Mutating a minibinder against flavin reductase

The binder covers a surface of flavin reductase built from several helices and their neighboring loops, where nonpolar side chains lie among polar and charged ones.

Target sequence: MVTVLDDIRTVTGHIGSHPTWNCEACGEPWPCPVFQAIPAHQLTTSTLIPAMSFLLSRAIKDLRGRPEGPEPPQIVKRFVWFLPLSDDEARAIALRLR

Starting binder, a helical design of 75 residues: QSLEEYFEEDAEILFEALNIDNLVDLLKLAKKFVKKGSKKLKKKLKKVEKAIKKAKKNPKKIDEAKKAILEFFLQ

Every structure here is computed, and every binding outcome is inferred from those models without any measurement. Each round mutates the running best, initially the starting binder, and is compared with it.

1. Problem: What does L26T do in the binder's helix 3? Solution: Predicted binding is reduced. Leucine rests against target T47 and A51, whereas the threonine variant cannot be placed reliably. A shorter, more polar side chain probably covers this patch poorly. Leucine stays.

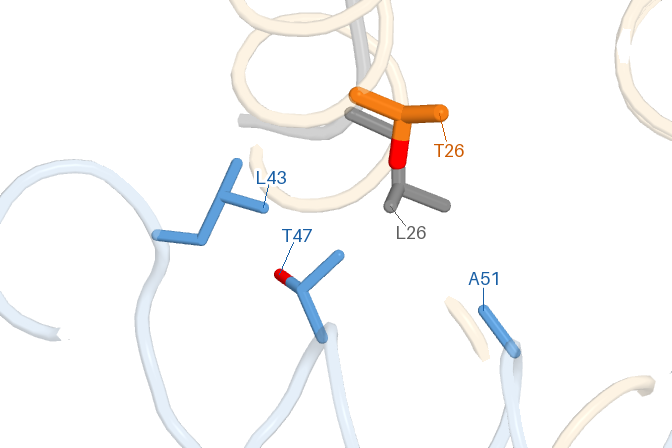
L26T near target L43, T47 and A51, with the old side chain in gray, the new one in orange and target residues in blue. These views use one predicted model apiece and draw its polar contacts as dashes; the discussion ignores those that don't recur across predictions.

2. Problem: How does L70E, which puts a charge in helix 5, fare? Solution: Predicted binding is about unchanged. Glutamate keeps leucine's contact with target F54 and adds a salt bridge to target R58. Elsewhere, binder L74 gains target F54 while binder F15 loses target A51, so gains and losses may cancel. The mutation is not kept.

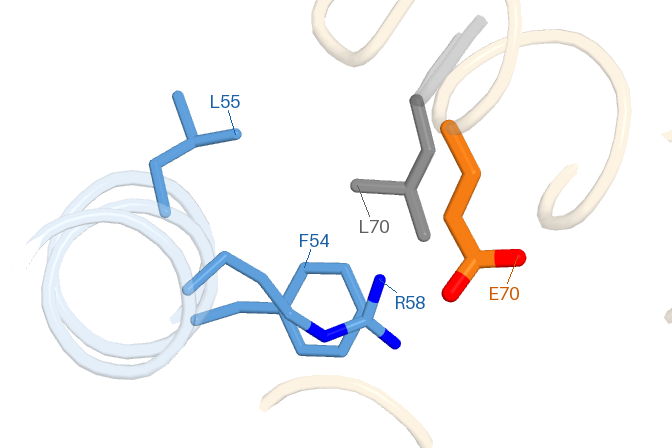
L70E beside target F54, L55 and R58.

3. Problem: What follows from A11P in helix 2? Solution: It is predicted to stabilize the complex and gives the new running best. Alanine touches target S53, while proline also reaches target S57 and L97. Proline often disrupts helices, but here its ring seems to fill space that a methyl group leaves open.

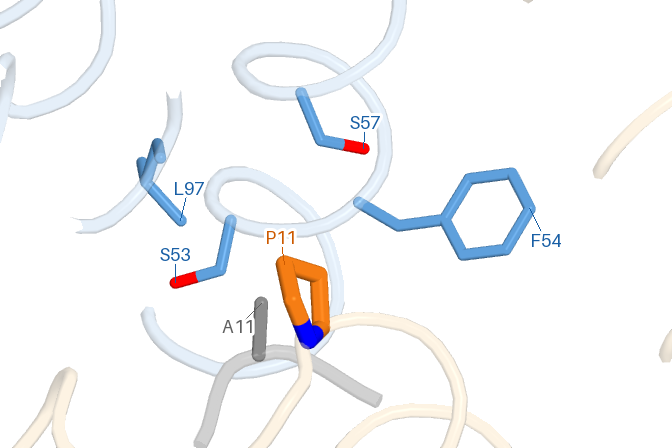
A11P with target S53, S57 and L97.

4. Problem: What happens when L70Y brings an aromatic ring to helix 5? Solution: The complex is predicted to be destabilized, so leucine remains. Both side chains meet target F54, but binder F33 loses target V11, and binder Q75 loses a hydrogen bond to target E24. Since glutamate is tolerated here, the ring's bulk may be the difficulty.

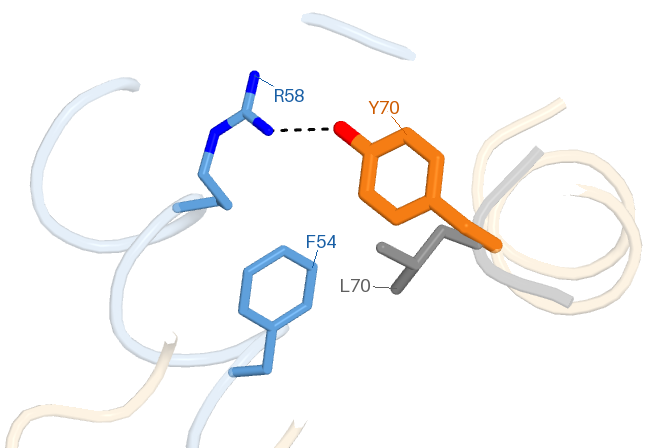
L70Y next to target F54 and R58.

5. Problem: L3N makes a position in helix 1 polar. What is the effect? Solution: Predicted binding is improved, and L3N is carried forward. Leucine lies against target L83, P84 and L85. Asparagine keeps the L83 contact and hydrogen-bonds to the P84 backbone, while its own backbone bonds to target E89. Binder F7 also gains target I49. These additions apparently outweigh a new approach between like charges, binder E4 and target E89.

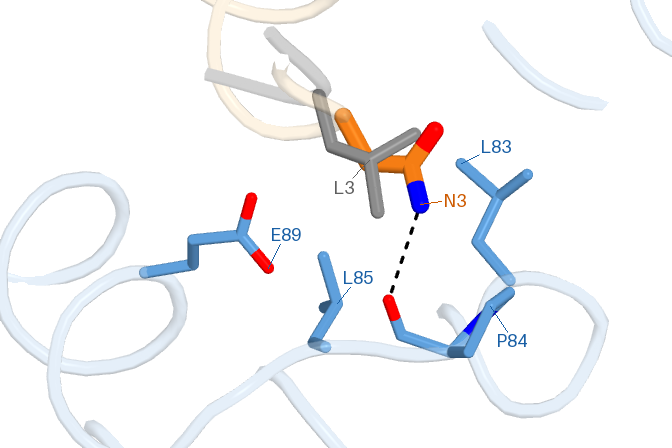
L3N among target L83, P84, L85 and E89.

6. Problem: How does N3Y compare at the same position? Solution: Predicted binding holds about level, and asparagine stays. Tyrosine gives up the hydrogen bond to target P84 but lies along target L83, P84, L85 and E89. Like asparagine, and unlike leucine, it has the backbone bond to E89, which may be the feature that matters.

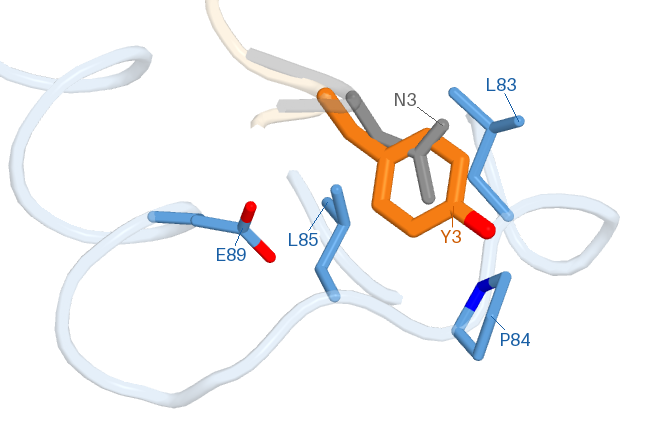
N3Y with target L83, P84, L85 and E89.

7. Problem: What does Q75T do at the binder's C-terminus? Solution: It leaves predicted binding essentially unchanged and is set aside. Glutamine only grazes target I15 through H18 and E24, and threonine grazes just H18, so there is probably little to lose.

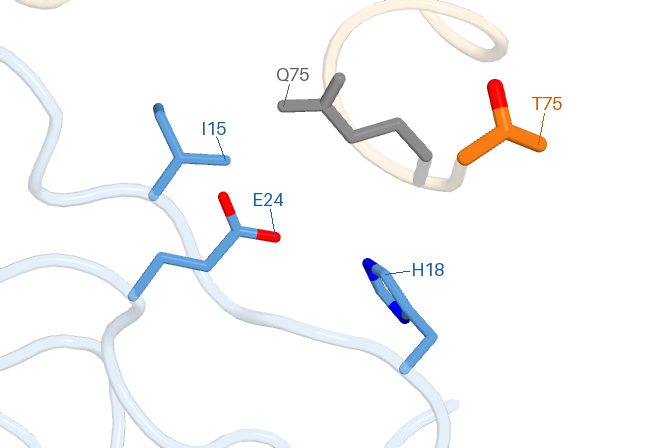
Q75T near target I15, H18 and E24.

8. Problem: What comes of L74F in helix 5? Solution: It is predicted to destabilize the complex and is dropped. Leucine nestles against target W21, F54 and L55, with a backbone hydrogen bond to target H18. Phenylalanine keeps W21 and L55 and touches target H18 and R58, but loses F54 and the hydrogen bond. The rigid ring may fit less well than leucine's branches.

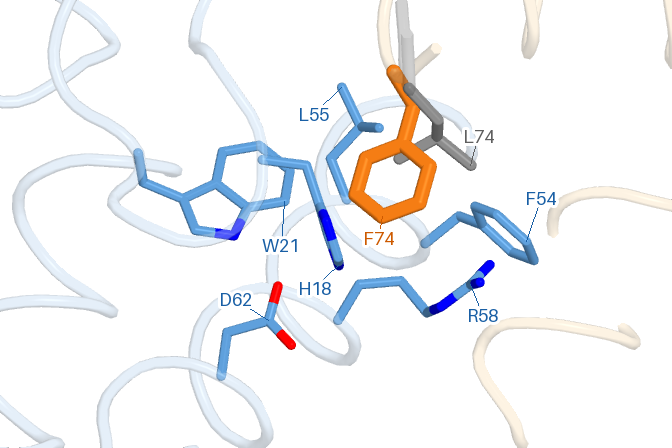
L74F among target H18, W21, F54, L55 and R58.

9. Problem: How does the design respond to Q75Y at the chain's end? Solution: Predicted binding is about the same, so glutamine remains. Like glutamine, tyrosine merely brushes target G16, H18 and E24. A backbone hydrogen bond appears between binder F7 and target R96, without evident benefit.

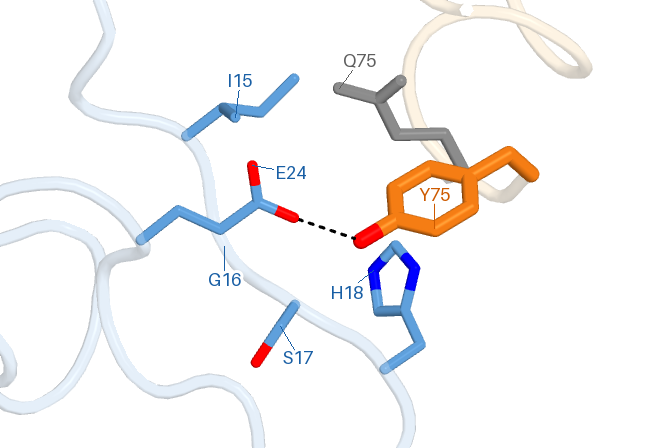
Q75Y near target G16, H18 and E24.

10. Problem: F73E trades a ring for an acid in helix 5. What results? Solution: Predicted binding is greatly reduced. Phenylalanine sits against target I15 and L55, and the glutamate variant has no dependable placement. Burying a charge against these nonpolar side chains is probably costly. Phenylalanine stays.

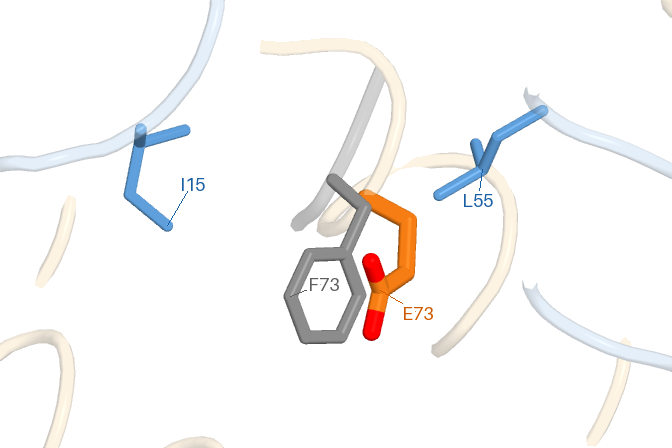
F73E, overlaid on the earlier design's pose, with target I15 and L55.

11. Problem: What does L26N do in helix 3? Solution: It is predicted to destabilize the complex severely and is discarded. Leucine covers target T47 and A51, but with asparagine the binder's position becomes uncertain. Together with the threonine result, this suggests a need for a nonpolar side chain here.

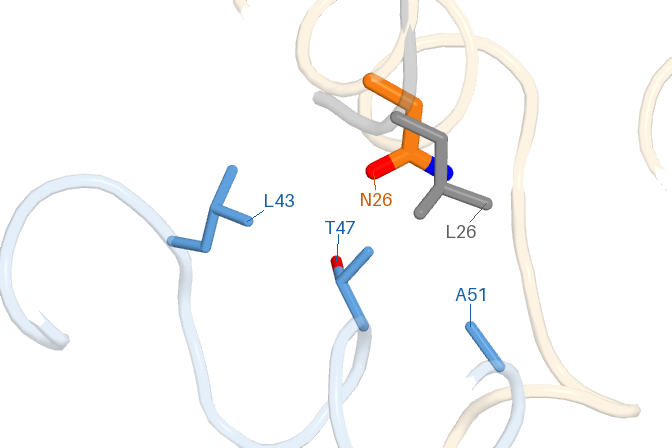
L26N, placed on the earlier design's pose, with target L43, T47 and A51.

12. Problem: What is the effect of enlarging a helix 3 side chain with A30I? Solution: Predicted binding is improved, and A30I joins the running best. Neither residue touches the target consistently, so contacts do not explain the gain. Better packing within the binder is one possibility.

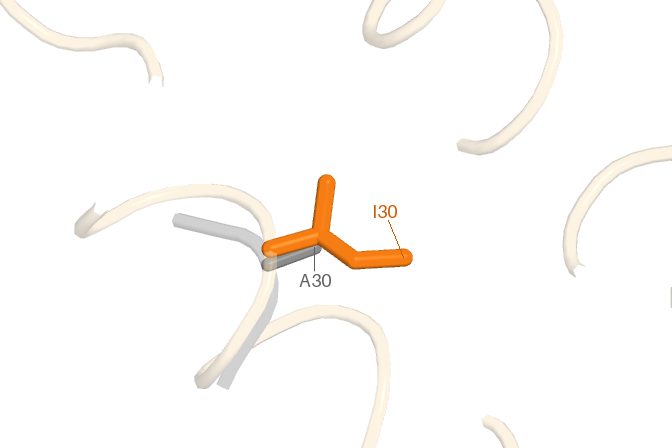
A30I, with no target residue close enough to be drawn.

13. Problem: How does N22Y, also in helix 3, fare? Solution: Predicted binding is sharply reduced, and asparagine is retained. Asparagine hydrogen-bonds to target T47, while the tyrosine variant yields no trustworthy arrangement of the complex. The long aromatic side chain may not fit where a compact polar one does.

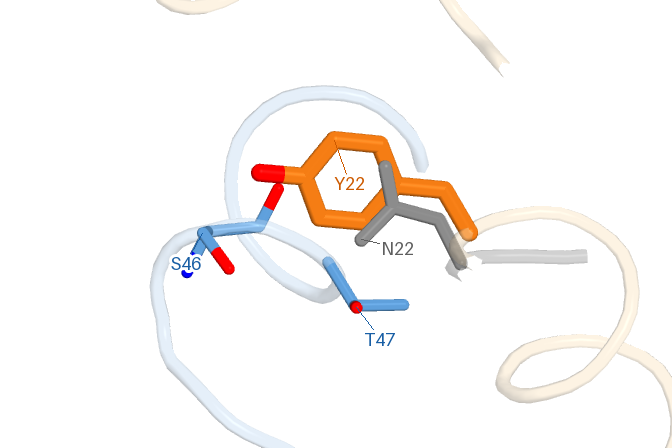
N22Y, superimposed on the earlier design's pose, with target S46 and T47.

14. Problem: What follows from F15S in helix 2? Solution: A large destabilization is predicted, so phenylalanine stays. Its ring lies against target A51 and F54, whereas serine meets target S53 and F54 in a shifted pose. Binder L18 moves onto A51 and F54, and binder F7 and P11 lose S53. The ring probably helps hold the binder in register.

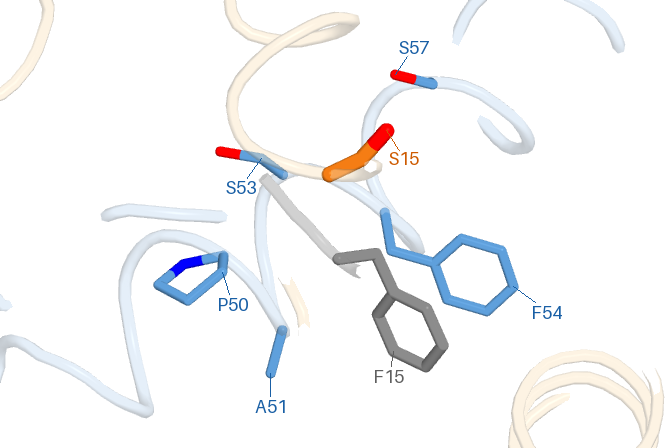
F15S with target A51, S53 and F54.

15. Problem: What does Y6L do in helix 1? Solution: It is about neutral for predicted binding and is not adopted. Both residues contact target I49, which suggests that either nonpolar surface suffices, even though binder N3 loses target L83.

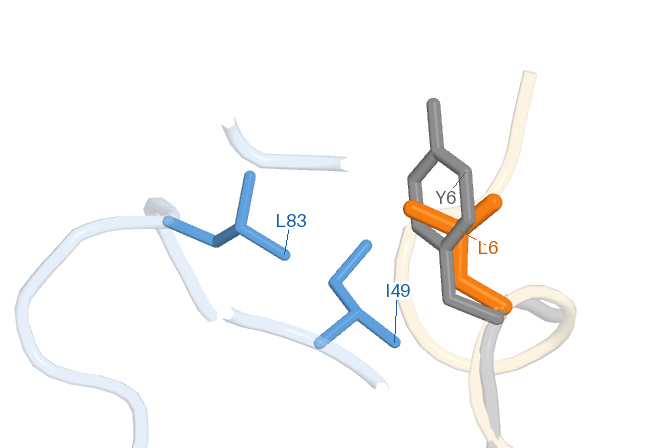
Y6L beside target I49 and L83.

16. Problem: F33M replaces a ring with a flexible chain in helix 3. What happens? Solution: The mutation is predicted to stabilize the complex and is carried forward. Methionine keeps target V11, I15 and F35 and the backbone-to-backbone hydrogen bond with target G13, while giving up target H14 and I38. Binder K32 gains a backbone hydrogen bond to target T12, and binder L74 gains target F54, though binder K35 loses target I8. Flexibility may let the surrounding interface settle better.

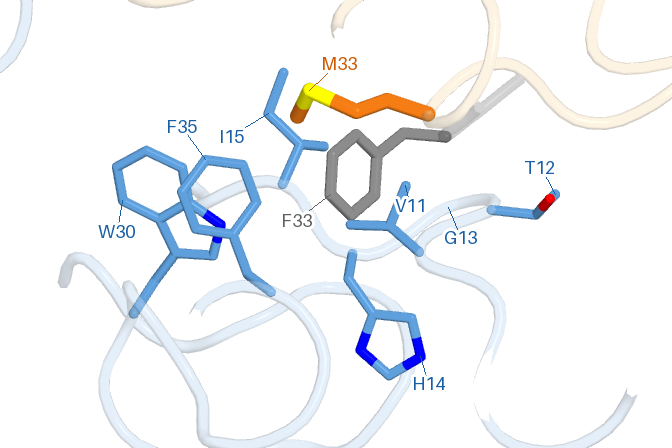
F33M among target V11, T12, G13, I15 and F35.

17. Problem: What comes of removing a charge from helix 1 with E4Q? Solution: Predicted binding is roughly unchanged, and glutamate stays. Glutamine keeps the contacts with target E89 and I93 without placing a like charge beside E89. Any relief may be offset as binder D25 loses target L43 and binder K32 loses target Q42.

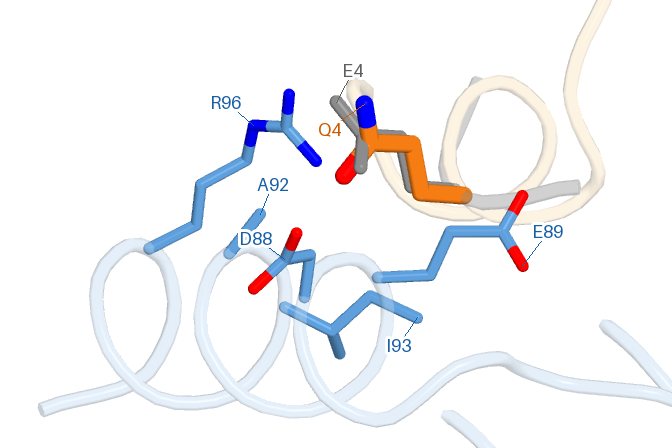
E4Q near target E89 and I93.

18. Problem: How does E12W in helix 2 compare? Solution: Predicted binding is reduced, and the mutation is dropped. Glutamate leans on target F54, but tryptophan only skims target R96. The binder shifts, separating its F7 from target I49 and its F15 from target A51. The bulky ring may not fit in glutamate's place.

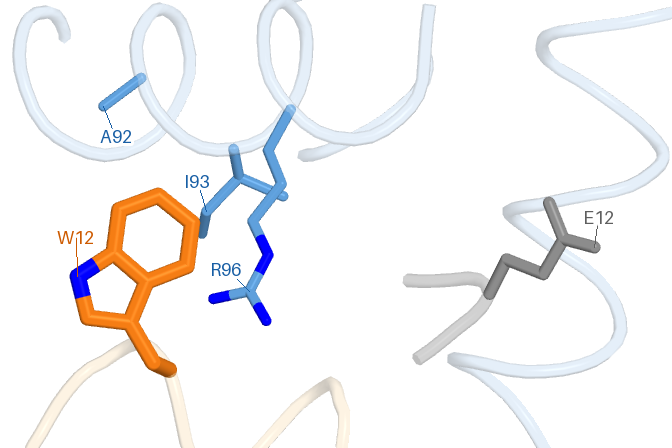
E12W, with the old binder overlaid on the new pose, near target A92, I93 and R96.

19. Problem: What does N22H do in helix 3? Solution: Predicted binding stays about the same, and the running best stands. Histidine still touches target T47, but hydrogen-bonds to target S46 instead. Unlike tyrosine, it seems compact enough to take over asparagine's polar role.

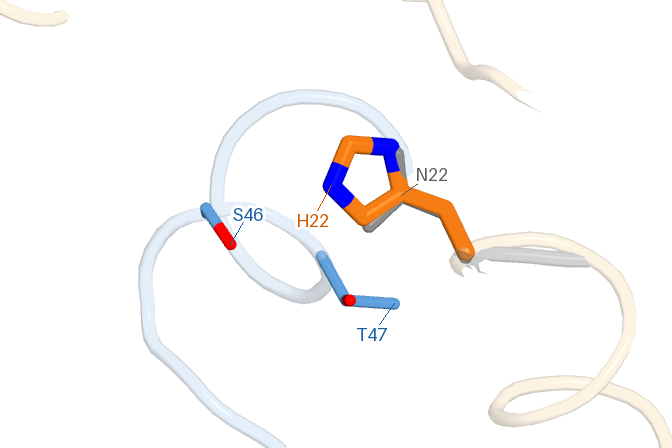
N22H beside target S46 and T47.

The best design of the series carries L3N, A11P, A30I and F33M. Its predicted binding is greatly improved over the start, and its interface is modelled with confidence.

Final sequence: QSNEEYFEEDPEILFEALNIDNLVDLLKLIKKMVKKGSKKLKKKLKKVEKAIKKAKKNPKKIDEAKKAILEFFLQ

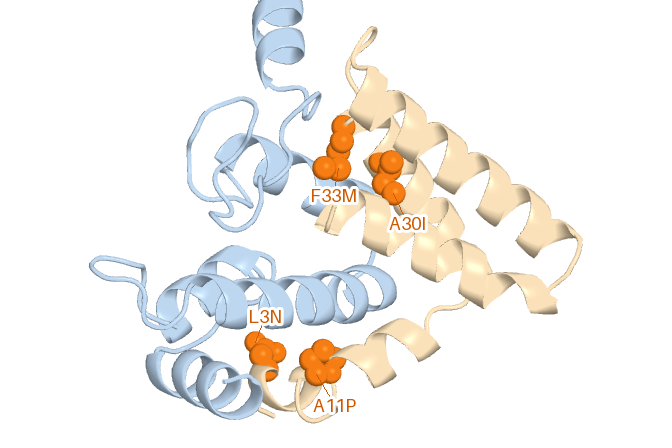
The whole final complex, with the target in pale blue, the binder in pale orange and side chains that differ from the start as orange spheres.

What, then, does this target want from a binder? The predictions favor a nonpolar core to the interface: binder F15 against target A51 and F54, binder L26 against target T47 and A51, and binder F73 against target L55. Shape appears to matter around that core, with proline favored at binder position 11, methionine at 33 and leucine at 74. Isoleucine is favored at 30 despite having no steady target contact.

The models also favor asparagine or tyrosine at binder position 3, with a backbone hydrogen bond to target E89, and a compact hydrogen-bonding residue, asparagine or histidine, at 22. Binder positions 4, 6 and 75 tolerate the substitutions tried, and 70 accepts leucine or glutamate. The predictions argue against small polar or charged replacements at 15, 26 and 73, and against large aromatic rings at 12, 22, 70 and 74.